# Tuning a minibinder against ubiquitin-conjugating enzyme E2 C

The starting design is a helical minibinder of 66 residues: SREREFDHMIRIFRRLMDSLLEEMGNDPELRRKFEEFLREVERRREEIDPDELQEKFREFLQEILQ

Its target is ubiquitin-conjugating enzyme E2 C: MASQNRDPAAASVAAVRKGAEPCGGAARGPVGKRLQQELMILMTSGDKGISAFPESDNLFKWVGTIHGAAGTVYEDLRYKLSLEFPSGYPYNAPTVKFLTPCYHPNVDTQGNICLDILKDKWSALYDVRTILLSIQSLLGEPNIDSPLNTHAAELWKNPTAFKKYLQETYSKQVSSQDP

Co-folded model of the target and the binder:
């Protein structure tokens, strides 16, 4: 029993085998400890232009921030995202959405993001840092062949026009959100 | 509210530091430095916004883990 190092399925079985106590301490279980470790990694990693922090004492709901990378049309723009972690994290992907309206070929008007690592290509080896870096990269390198926003995908073909439209809409939709 | 956001962030900072201190053998000098950090940000409660507070904690962590 002692010292068995097992895959994620074994960890789930161990929790069930112990007859898990009926308490509201889910945030302090194995998933909560994992998320606490990921927060420490984010706080210490030094990745510029990404950050995230729990929205409240509930470690299963975070707000992330992504700055557009230098050299992209998103340069100098800032976006907030919600991250919601299921009880099966990290074997199940978190739900990640833009809170700041984001004009982008792979983002819809509800803030949903079309990115394969959030869906069919999710891996338990990914973490919040990987997710935020991947979304930051997506901003500058959209998948225009399968867009959620066809207007944005079409306008992407003219970078000058895209940047102008992006800056105009960002200014109108976001200008009063972070004084 | 900003006051509520400050308080919850401090609670999270304490959870992270308690875990880190246990991993590092509960070094009393690190705990003293953390309590000093907390006193400094508390003095600025009325002026510090949540993004600045998060950045200050990030800087603190990077200093103690170098």
């Amino acid at each position: 029993m002692a010292s068995q190092n097992r895959d994620p399925a074994a960890a789930s079985v161990a929790a069930v085998r112990k007859g898990a106590e009926p308490c509201g301490g889910a945030a302090r279980g194995p998933v909560g400890k994992r998320l606490q470790q990921e927060l420490m990694i984010l706080m210490t990693s030094g990745d510029k232009g990404i950050s995230a922090f729990p929205e409240s004492d509930n470690l299963f709901k975070w707000v992330g921030t992504i700055h557009g990378a230098a050299g992209t049309v998103y340069e100098d723009l800032r976006y907030k995202l919600s991250l919601e972690f299921p009880s099966g994290y990290p074997y199940n992907a978190p739900t990640v959405k833009f809170l700041t309206p984001c004009y982008h070929p792979n983002v819809d008007t509800q803030g949903n993001i079309c990115l394969d690592i959030l869906k069919d290509k999710w891996s338990a080896l990914y973490d919040v840092r990987t997710i935020l870096l991947s979304i930051q990269s997506l901003l500058g390198e959209p998948n225009i062949d399968s867009p959620l926003n066809t207007h944005a995908a079409e306008l992407w073909k003219n970078p000058t026009a895209f940047k102008k439209y992006l800056q105009e809409t960002y200014s109108k939709q976001v200008s009063s959100q972070d004084p | 509210s900003r006051e509520r956001e400050f308080d919850h962030m401090i609670r999270i900072f304490r959870r992270l530091m308690d875990s880190l201190l246990e991993e590092m053998g509960n070094d009393p000098e690190l705990r003293r430095k953390f309590e000093e950090f907390l006193r400094e940000v508390e003095r600025r409660r009325e002026e510090i916004d949540p993004d600045e507070l998060q950045e200050k904690f990030r800087e603190f962590l990077q200093e103690i883990l170098q």

The binder sits on its first and third helices. In helix 1, His8, Met9, Ile12 and Phe13 gather around target Phe53, Arg11 pairs with target Asp57, and Leu16 and Leu20 lie against a target helix bearing Gln36, Leu39 and Met40. In helix 3, Gln54, Phe57, Arg58 and Leu61 surround target Met43, Leu65 meets target Thr44, and Asp51 pairs with target Arg78.

All structures and binding outcomes here are computational estimates, and none has been measured. Each mutant is built on the template, the best design so far. Residues belong to the binder unless assigned to the target.

## 1. p.Arg58Ile

Problem: Is the p.Arg58Ile mutant predicted to bind worse than the template?

Solution: No, it is predicted to be about equivalent, and the template stays. Isoleucine rests on target Met43 as arginine does, so that contact needs no charge. Elsewhere, His8 loses a hydrogen bond to the target backbone and Asp51 its salt bridge, at no evident net cost.

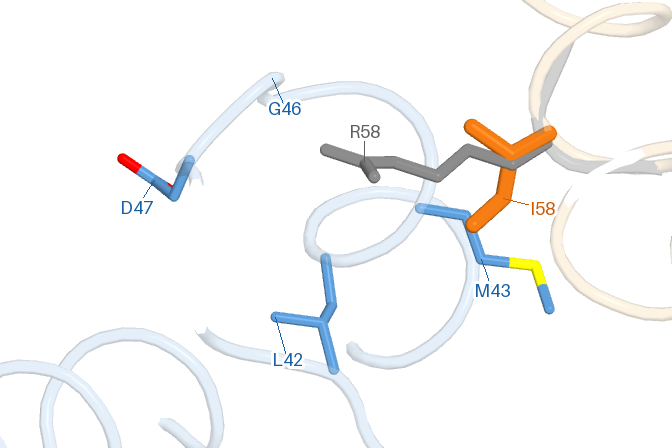
The p.Arg58Ile change, old side chain gray and new orange, with target Leu42, Met43, Gly46 and Asp47 in blue. Here and below, any dashes link polar atoms that lie close in one sampled model; the description keeps to bonds found in a majority of the models.

## 2. p.Leu16Glu

Problem: Suppose p.Leu16Glu is introduced. What happens to binding?

Solution: It is expected to weaken sharply, and the change is dropped. Leu16 lies against target Gln36 and Leu39, whereas the mutant cannot be placed reliably. Burying a carboxylate on this largely nonpolar surface is probably too costly.

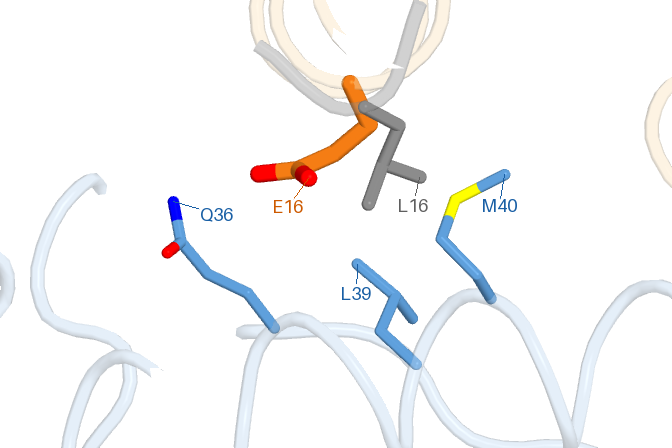
The p.Leu16Glu change beside target Gln36, Leu39 and Met40.

## 3. p.Arg15Ile

Problem: Is p.Arg15Ile positive, negative or null for affinity?

Solution: Strongly negative, the prediction says, so arginine stays. Arg15, in helix 1, only grazes target Ala27, Gln36, Asp57 and Leu59. Isoleucine settles on target Gln36, and Ile12 gains target Pro54, but His8, Asp51 and Leu61 lose target Phe53, Arg78 and Met43, respectively. The short, beta-branched side chain may disturb how the helix sits.

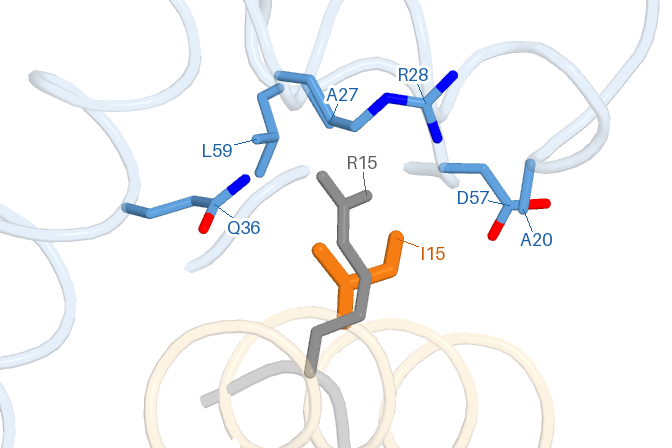
The p.Arg15Ile change with target Ala27, Gln36, Asp57 and Leu59.

## 4. p.Arg58Lys

Problem: Does p.Arg58Lys leave predicted binding worse than the template's?

Solution: No, it is computed to be better, and this mutant becomes the template. Lysine keeps both the positive charge and the contact with target Met43, while Leu61 loses its own contact there. The contacts do not explain the gain.

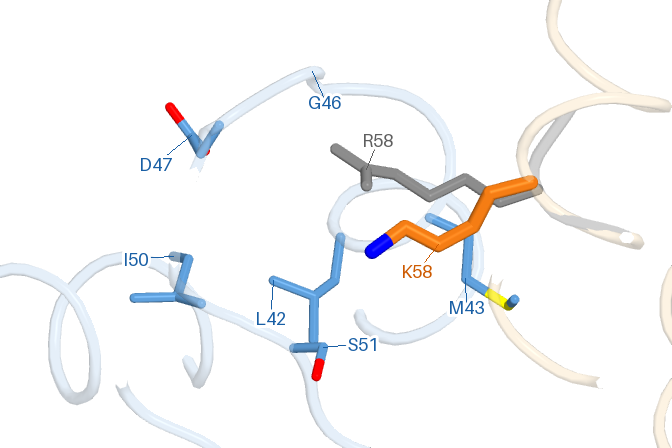
The p.Arg58Lys change near target Leu42, Met43 and Asp47.

## 5. p.His8Asn

Problem: What happens to binding if p.His8Asn is introduced?

Solution: Little change is predicted, and histidine stays. In this template, His8 hydrogen-bonds to the backbone of target Pro54 and Glu55 and leans on target Glu55 and Ser56. Asparagine keeps only the contact with target Ser56, suggesting that those hydrogen bonds add little.

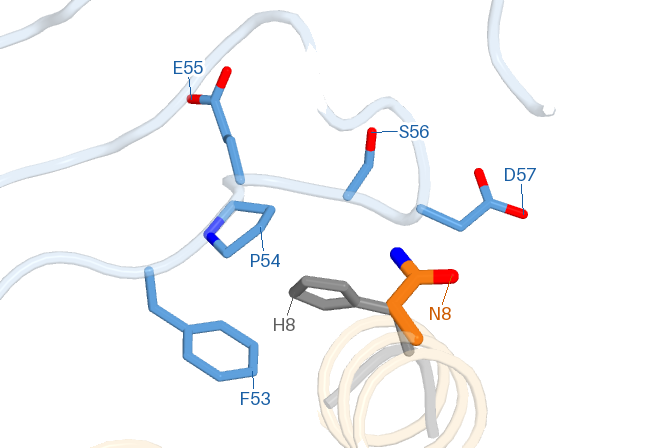
The p.His8Asn change along target residues Phe53 to Asp57.

## 6. p.Leu65Ala

Problem: How does p.Leu65Ala rate for affinity: positive, negative or null?

Solution: Negative, as modelled, so leucine is kept. Near the end of helix 3, Leu65 now just brushes target Thr44, and alanine makes no lasting contact. That light touch may matter, or leucine may support the binder's own fold.

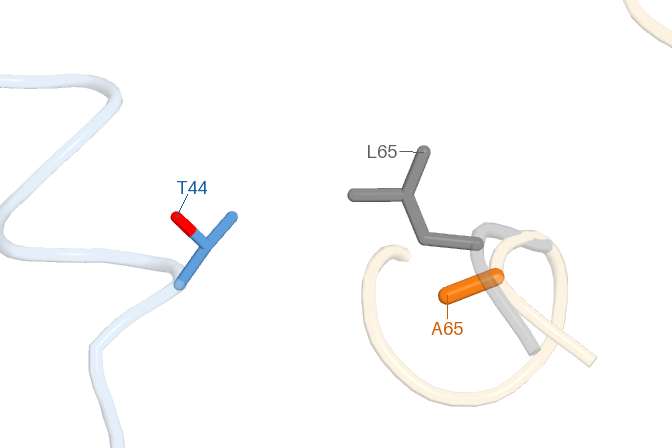
The p.Leu65Ala change opposite target Thr44.

## 7. p.Arg15Met

Problem: Is the p.Arg15Met mutant expected to bind worse than the template?

Solution: No, it is expected to bind better, and it becomes the template. Arginine's glancing contacts give way to packing against target Gln36 and Leu59. Unbranched and flexible, methionine plausibly reaches a nonpolar spot that isoleucine misses.

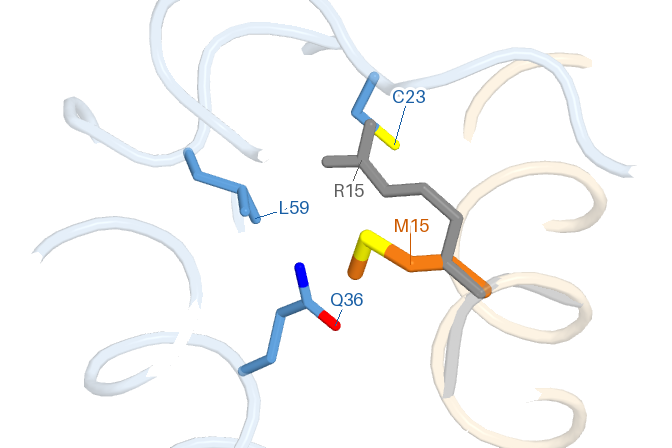
The p.Arg15Met change with target Cys23, Gln36 and Leu59, the old binder laid onto the new pose.

## 8. p.His8Ala/p.Asn26Tyr/p.Glu35Arg

Problem: Suppose p.His8Ala/p.Asn26Tyr/p.Glu35Arg is introduced. How does binding respond?

Solution: Hardly at all, by the prediction, and the template stands. His8 only skims target Asp57 here, while alanine fits against target Ser56 and Asp57. Positions 26, in a loop, and 35, in helix 2, make no stable target contact before or after. As the pose shifts, Ile12, Asp51 and Phe57 gain target Asp57, Lys80 and Phe53, respectively, while Phe13 loses target Phe53 and Gln54 loses target Met43. These gains and losses may cancel.

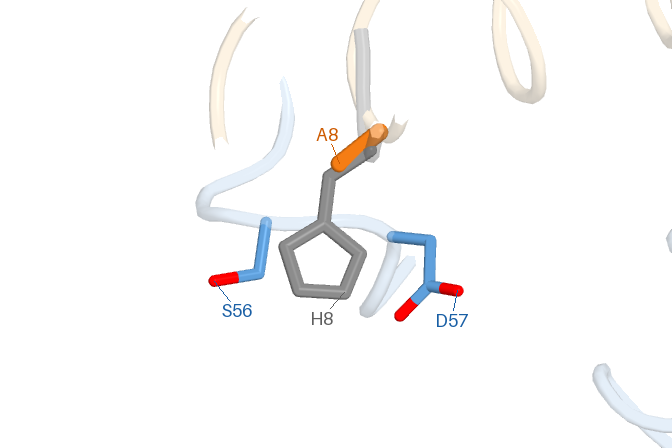
The p.His8Ala change beside target Ser56 and Asp57.

## 9. p.Arg31Gln/p.Glu35Tyr/p.Gln54Asp

Problem: Is p.Arg31Gln/p.Glu35Tyr/p.Gln54Asp positive, negative or null for affinity?

Solution: It is computed to be heavily negative and is discarded. Positions 31 and 35, in helix 2, stay off the interface. Gln54 contacts target Met43 and Phe53 and hydrogen-bonds to the backbone of target Ala52, whereas the shorter, charged aspartate scarcely reaches the surface. The binder shifts, moving Phe13 from target Phe53 to target Met43. The aspartate is the natural suspect, but no mutant isolates it.

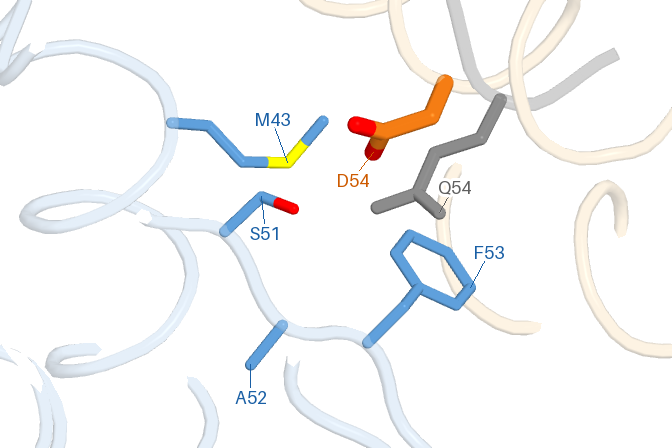
The p.Gln54Asp change with target Met43, Ser51, Ala52 and Phe53.

## 10. p.Phe13Met

Problem: Does the p.Phe13Met mutant fall below the template in predicted binding?

Solution: Yes, it is predicted to be worse, so phenylalanine stays. Phe13 packs against target Phe53, which methionine only grazes. Gln54 also loses target Met43, although Leu65 gains target Thr44. A broad aromatic ring probably suits the target's ring better than a thin chain does.

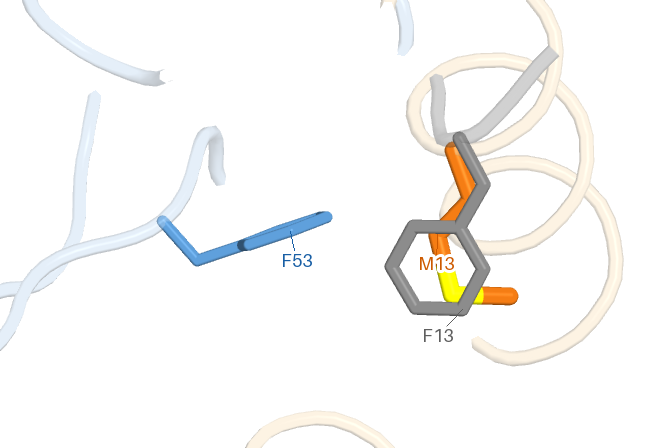
The p.Phe13Met change next to target Phe53.

## 11. p.Asp51Glu

Problem: If the binder takes p.Asp51Glu, what happens to binding?

Solution: It is expected to stay about the same, and the template is unchanged. Asp51 has no persistent target partner in this template, while the longer glutamate forms a salt bridge with target Arg78. Such pairs often barely repay the cost of shedding water.

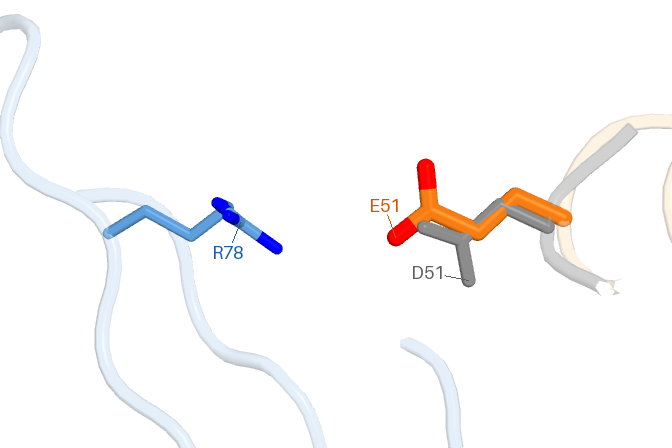
The p.Asp51Glu change facing target Arg78.

## 12. p.Leu16Phe

Problem: Would you rate p.Leu16Phe positive, negative or null for affinity?

Solution: Very negative, as modelled, and leucine remains. Its fit against target Gln36 and Leu39 gives way to a complex with no dependable pose. Phenylalanine is also hydrophobic, so size or shape is the likely difficulty.

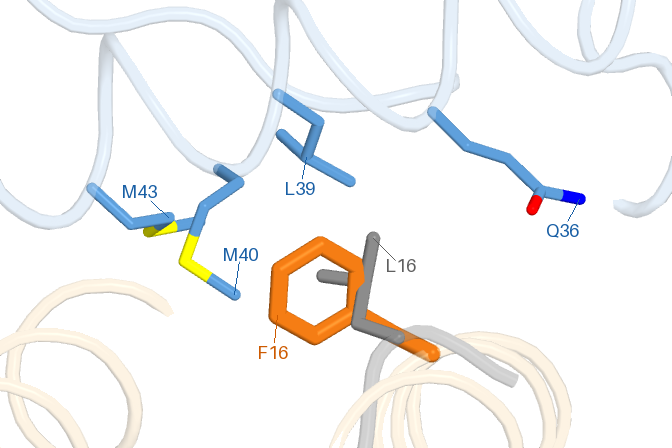
The p.Leu16Phe change among target Gln36, Leu39, Met40 and Met43.

## 13. p.Glu22Phe

Problem: Is the p.Glu22Phe mutant computed to bind worse than the template?

Solution: No, it is computed to be roughly equivalent and is not kept. Neither side chain at this helix 1 position holds a target contact, so the added ring seems to have nothing to work with.

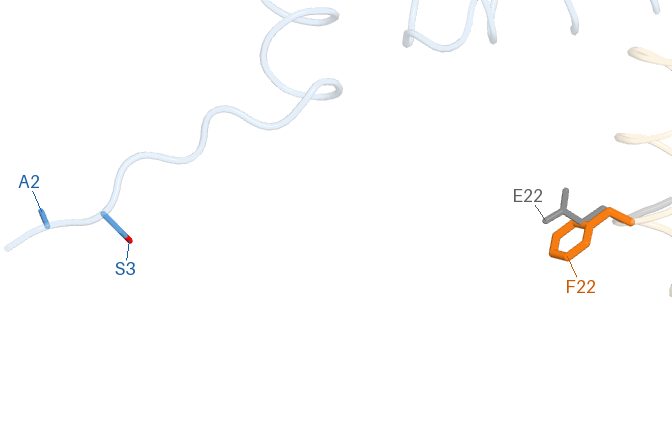
The p.Glu22Phe change with target Ala2 and Ser3.

## 14. p.Arg45Thr

Problem: Suppose the binder carries p.Arg45Thr. What becomes of its binding?

Solution: It is predicted to weaken, so arginine stays. Neither residue at this loop position engages the target steadily, leaving the result unexplained by contacts. An effect on the binder's own shape is possible.

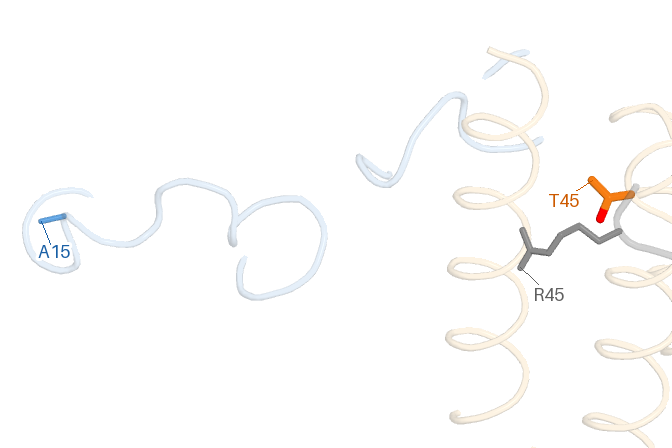
The p.Arg45Thr change with target Ala15.

## 15. p.Glu3Asp/p.Met9Asn/p.Asp51Glu

Problem: Does p.Glu3Asp/p.Met9Asn/p.Asp51Glu rate as positive, negative or null for affinity?

Solution: Positive, by the prediction, and all three changes enter the template. Position 3 stays off the interface, and Asn9 meets target Phe53 as methionine does. Unlike aspartate, Glu51 bridges to target Arg78 and Lys80, while Gln54 loses target Met43. Since p.Asp51Glu alone makes little difference, the gain presumably involves the other changes, though neither is isolated.

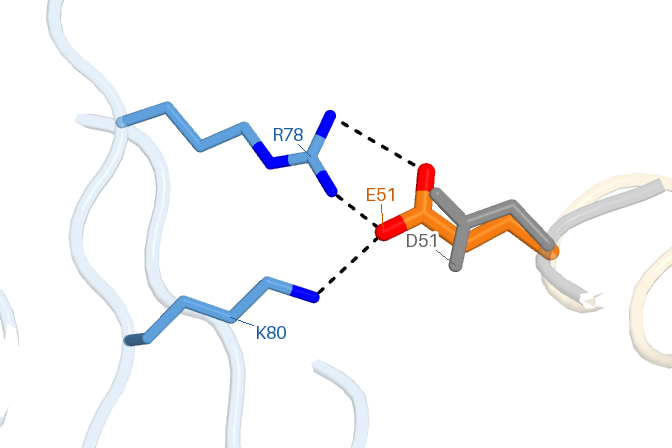
The p.Asp51Glu change with target Arg78 and Lys80.

## 16. p.Met15Ala/p.Leu16Tyr/p.Leu65His

Problem: Is p.Met15Ala/p.Leu16Tyr/p.Leu65His worse than the template in modelled binding?

Solution: Yes, it is modelled as far worse and is set aside. In the template, Met15 and Leu16 cover target Gln36, Leu39 and Leu59, and Leu65 brushes target Thr44. The mutant finds no trustworthy pose. Lost reach at 15 and added bulk at 16 could both contribute, but the three changes cannot be separated.

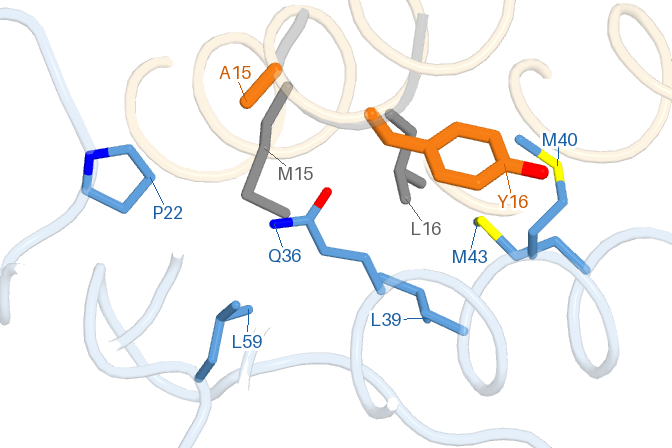
The p.Met15Ala/p.Leu16Tyr changes with target Gln36, Leu39, Met40 and Leu59, the mutant laid onto the template's pose.

## 17. p.Leu16Phe

Problem: Suppose p.Leu16Phe is introduced into the current template. What happens to binding?

Solution: It is again expected to weaken greatly, and leucine stays. This time there is a pose, in which the ring keeps target Leu39 but trades target Gln36 for Met40. Met15 loses target Leu59, Leu61 loses target Met40, and His8 loses its hydrogen bond to target Asp57. The ring appears to crowd its neighbours out of place.

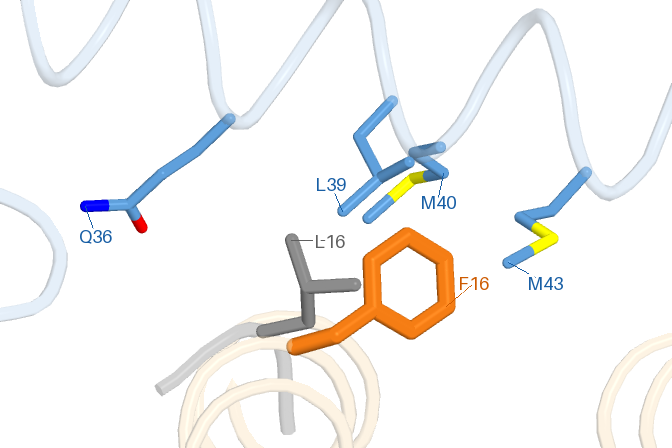
The p.Leu16Phe change against target Gln36, Leu39, Met40 and Met43.

## What this target wants

The best design carries p.Glu3Asp/p.Met9Asn/p.Arg15Met/p.Asp51Glu/p.Arg58Lys, has a confidently modelled interface and is predicted to bind far better than the start: SRDREFDHNIRIFRMLMDSLLEEMGNDPELRRKFEEFLREVERRREEIDPEELQEKFKEFLQEILQ

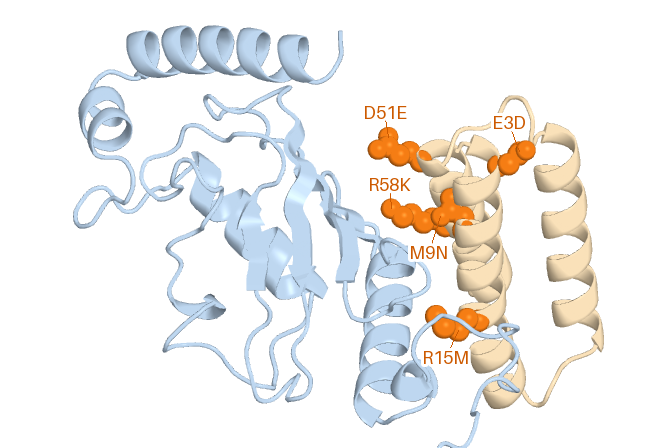
The final complex, target pale blue and binder pale orange, with side chains that differ from the start as orange spheres.

The predictions favor a closely fitted, mostly nonpolar interface. On helix 1, that means Ile12 and an aromatic Phe13 against target Phe53, a flexible Met15 reaching target Gln36 and Leu59, Leu16 on target Gln36 and Leu39, and Leu20 on target Met40. On helix 3, Phe57, Lys58 and Leu61 cover target Met43, with lysine preferred to arginine, and Gln54 meets target Phe53.

Around this core, Arg11 pairs with target Asp57 and Glu51 with target Arg78 and Lys80, though adding a salt bridge alone brings no clear predicted gain. Positions 11, 12, 20, 57 and 61 are never varied, so their roles rest on modelled contacts. Positions 8 and 22 look tolerant, and position 9 accepts asparagine alongside other changes.

The predictions disfavor an acidic or aromatic residue at 16, isoleucine at 15, methionine at 13 and, less certainly, aspartate at 54. They also favor keeping Arg45 and Leu65, although these make little or no contact with the target.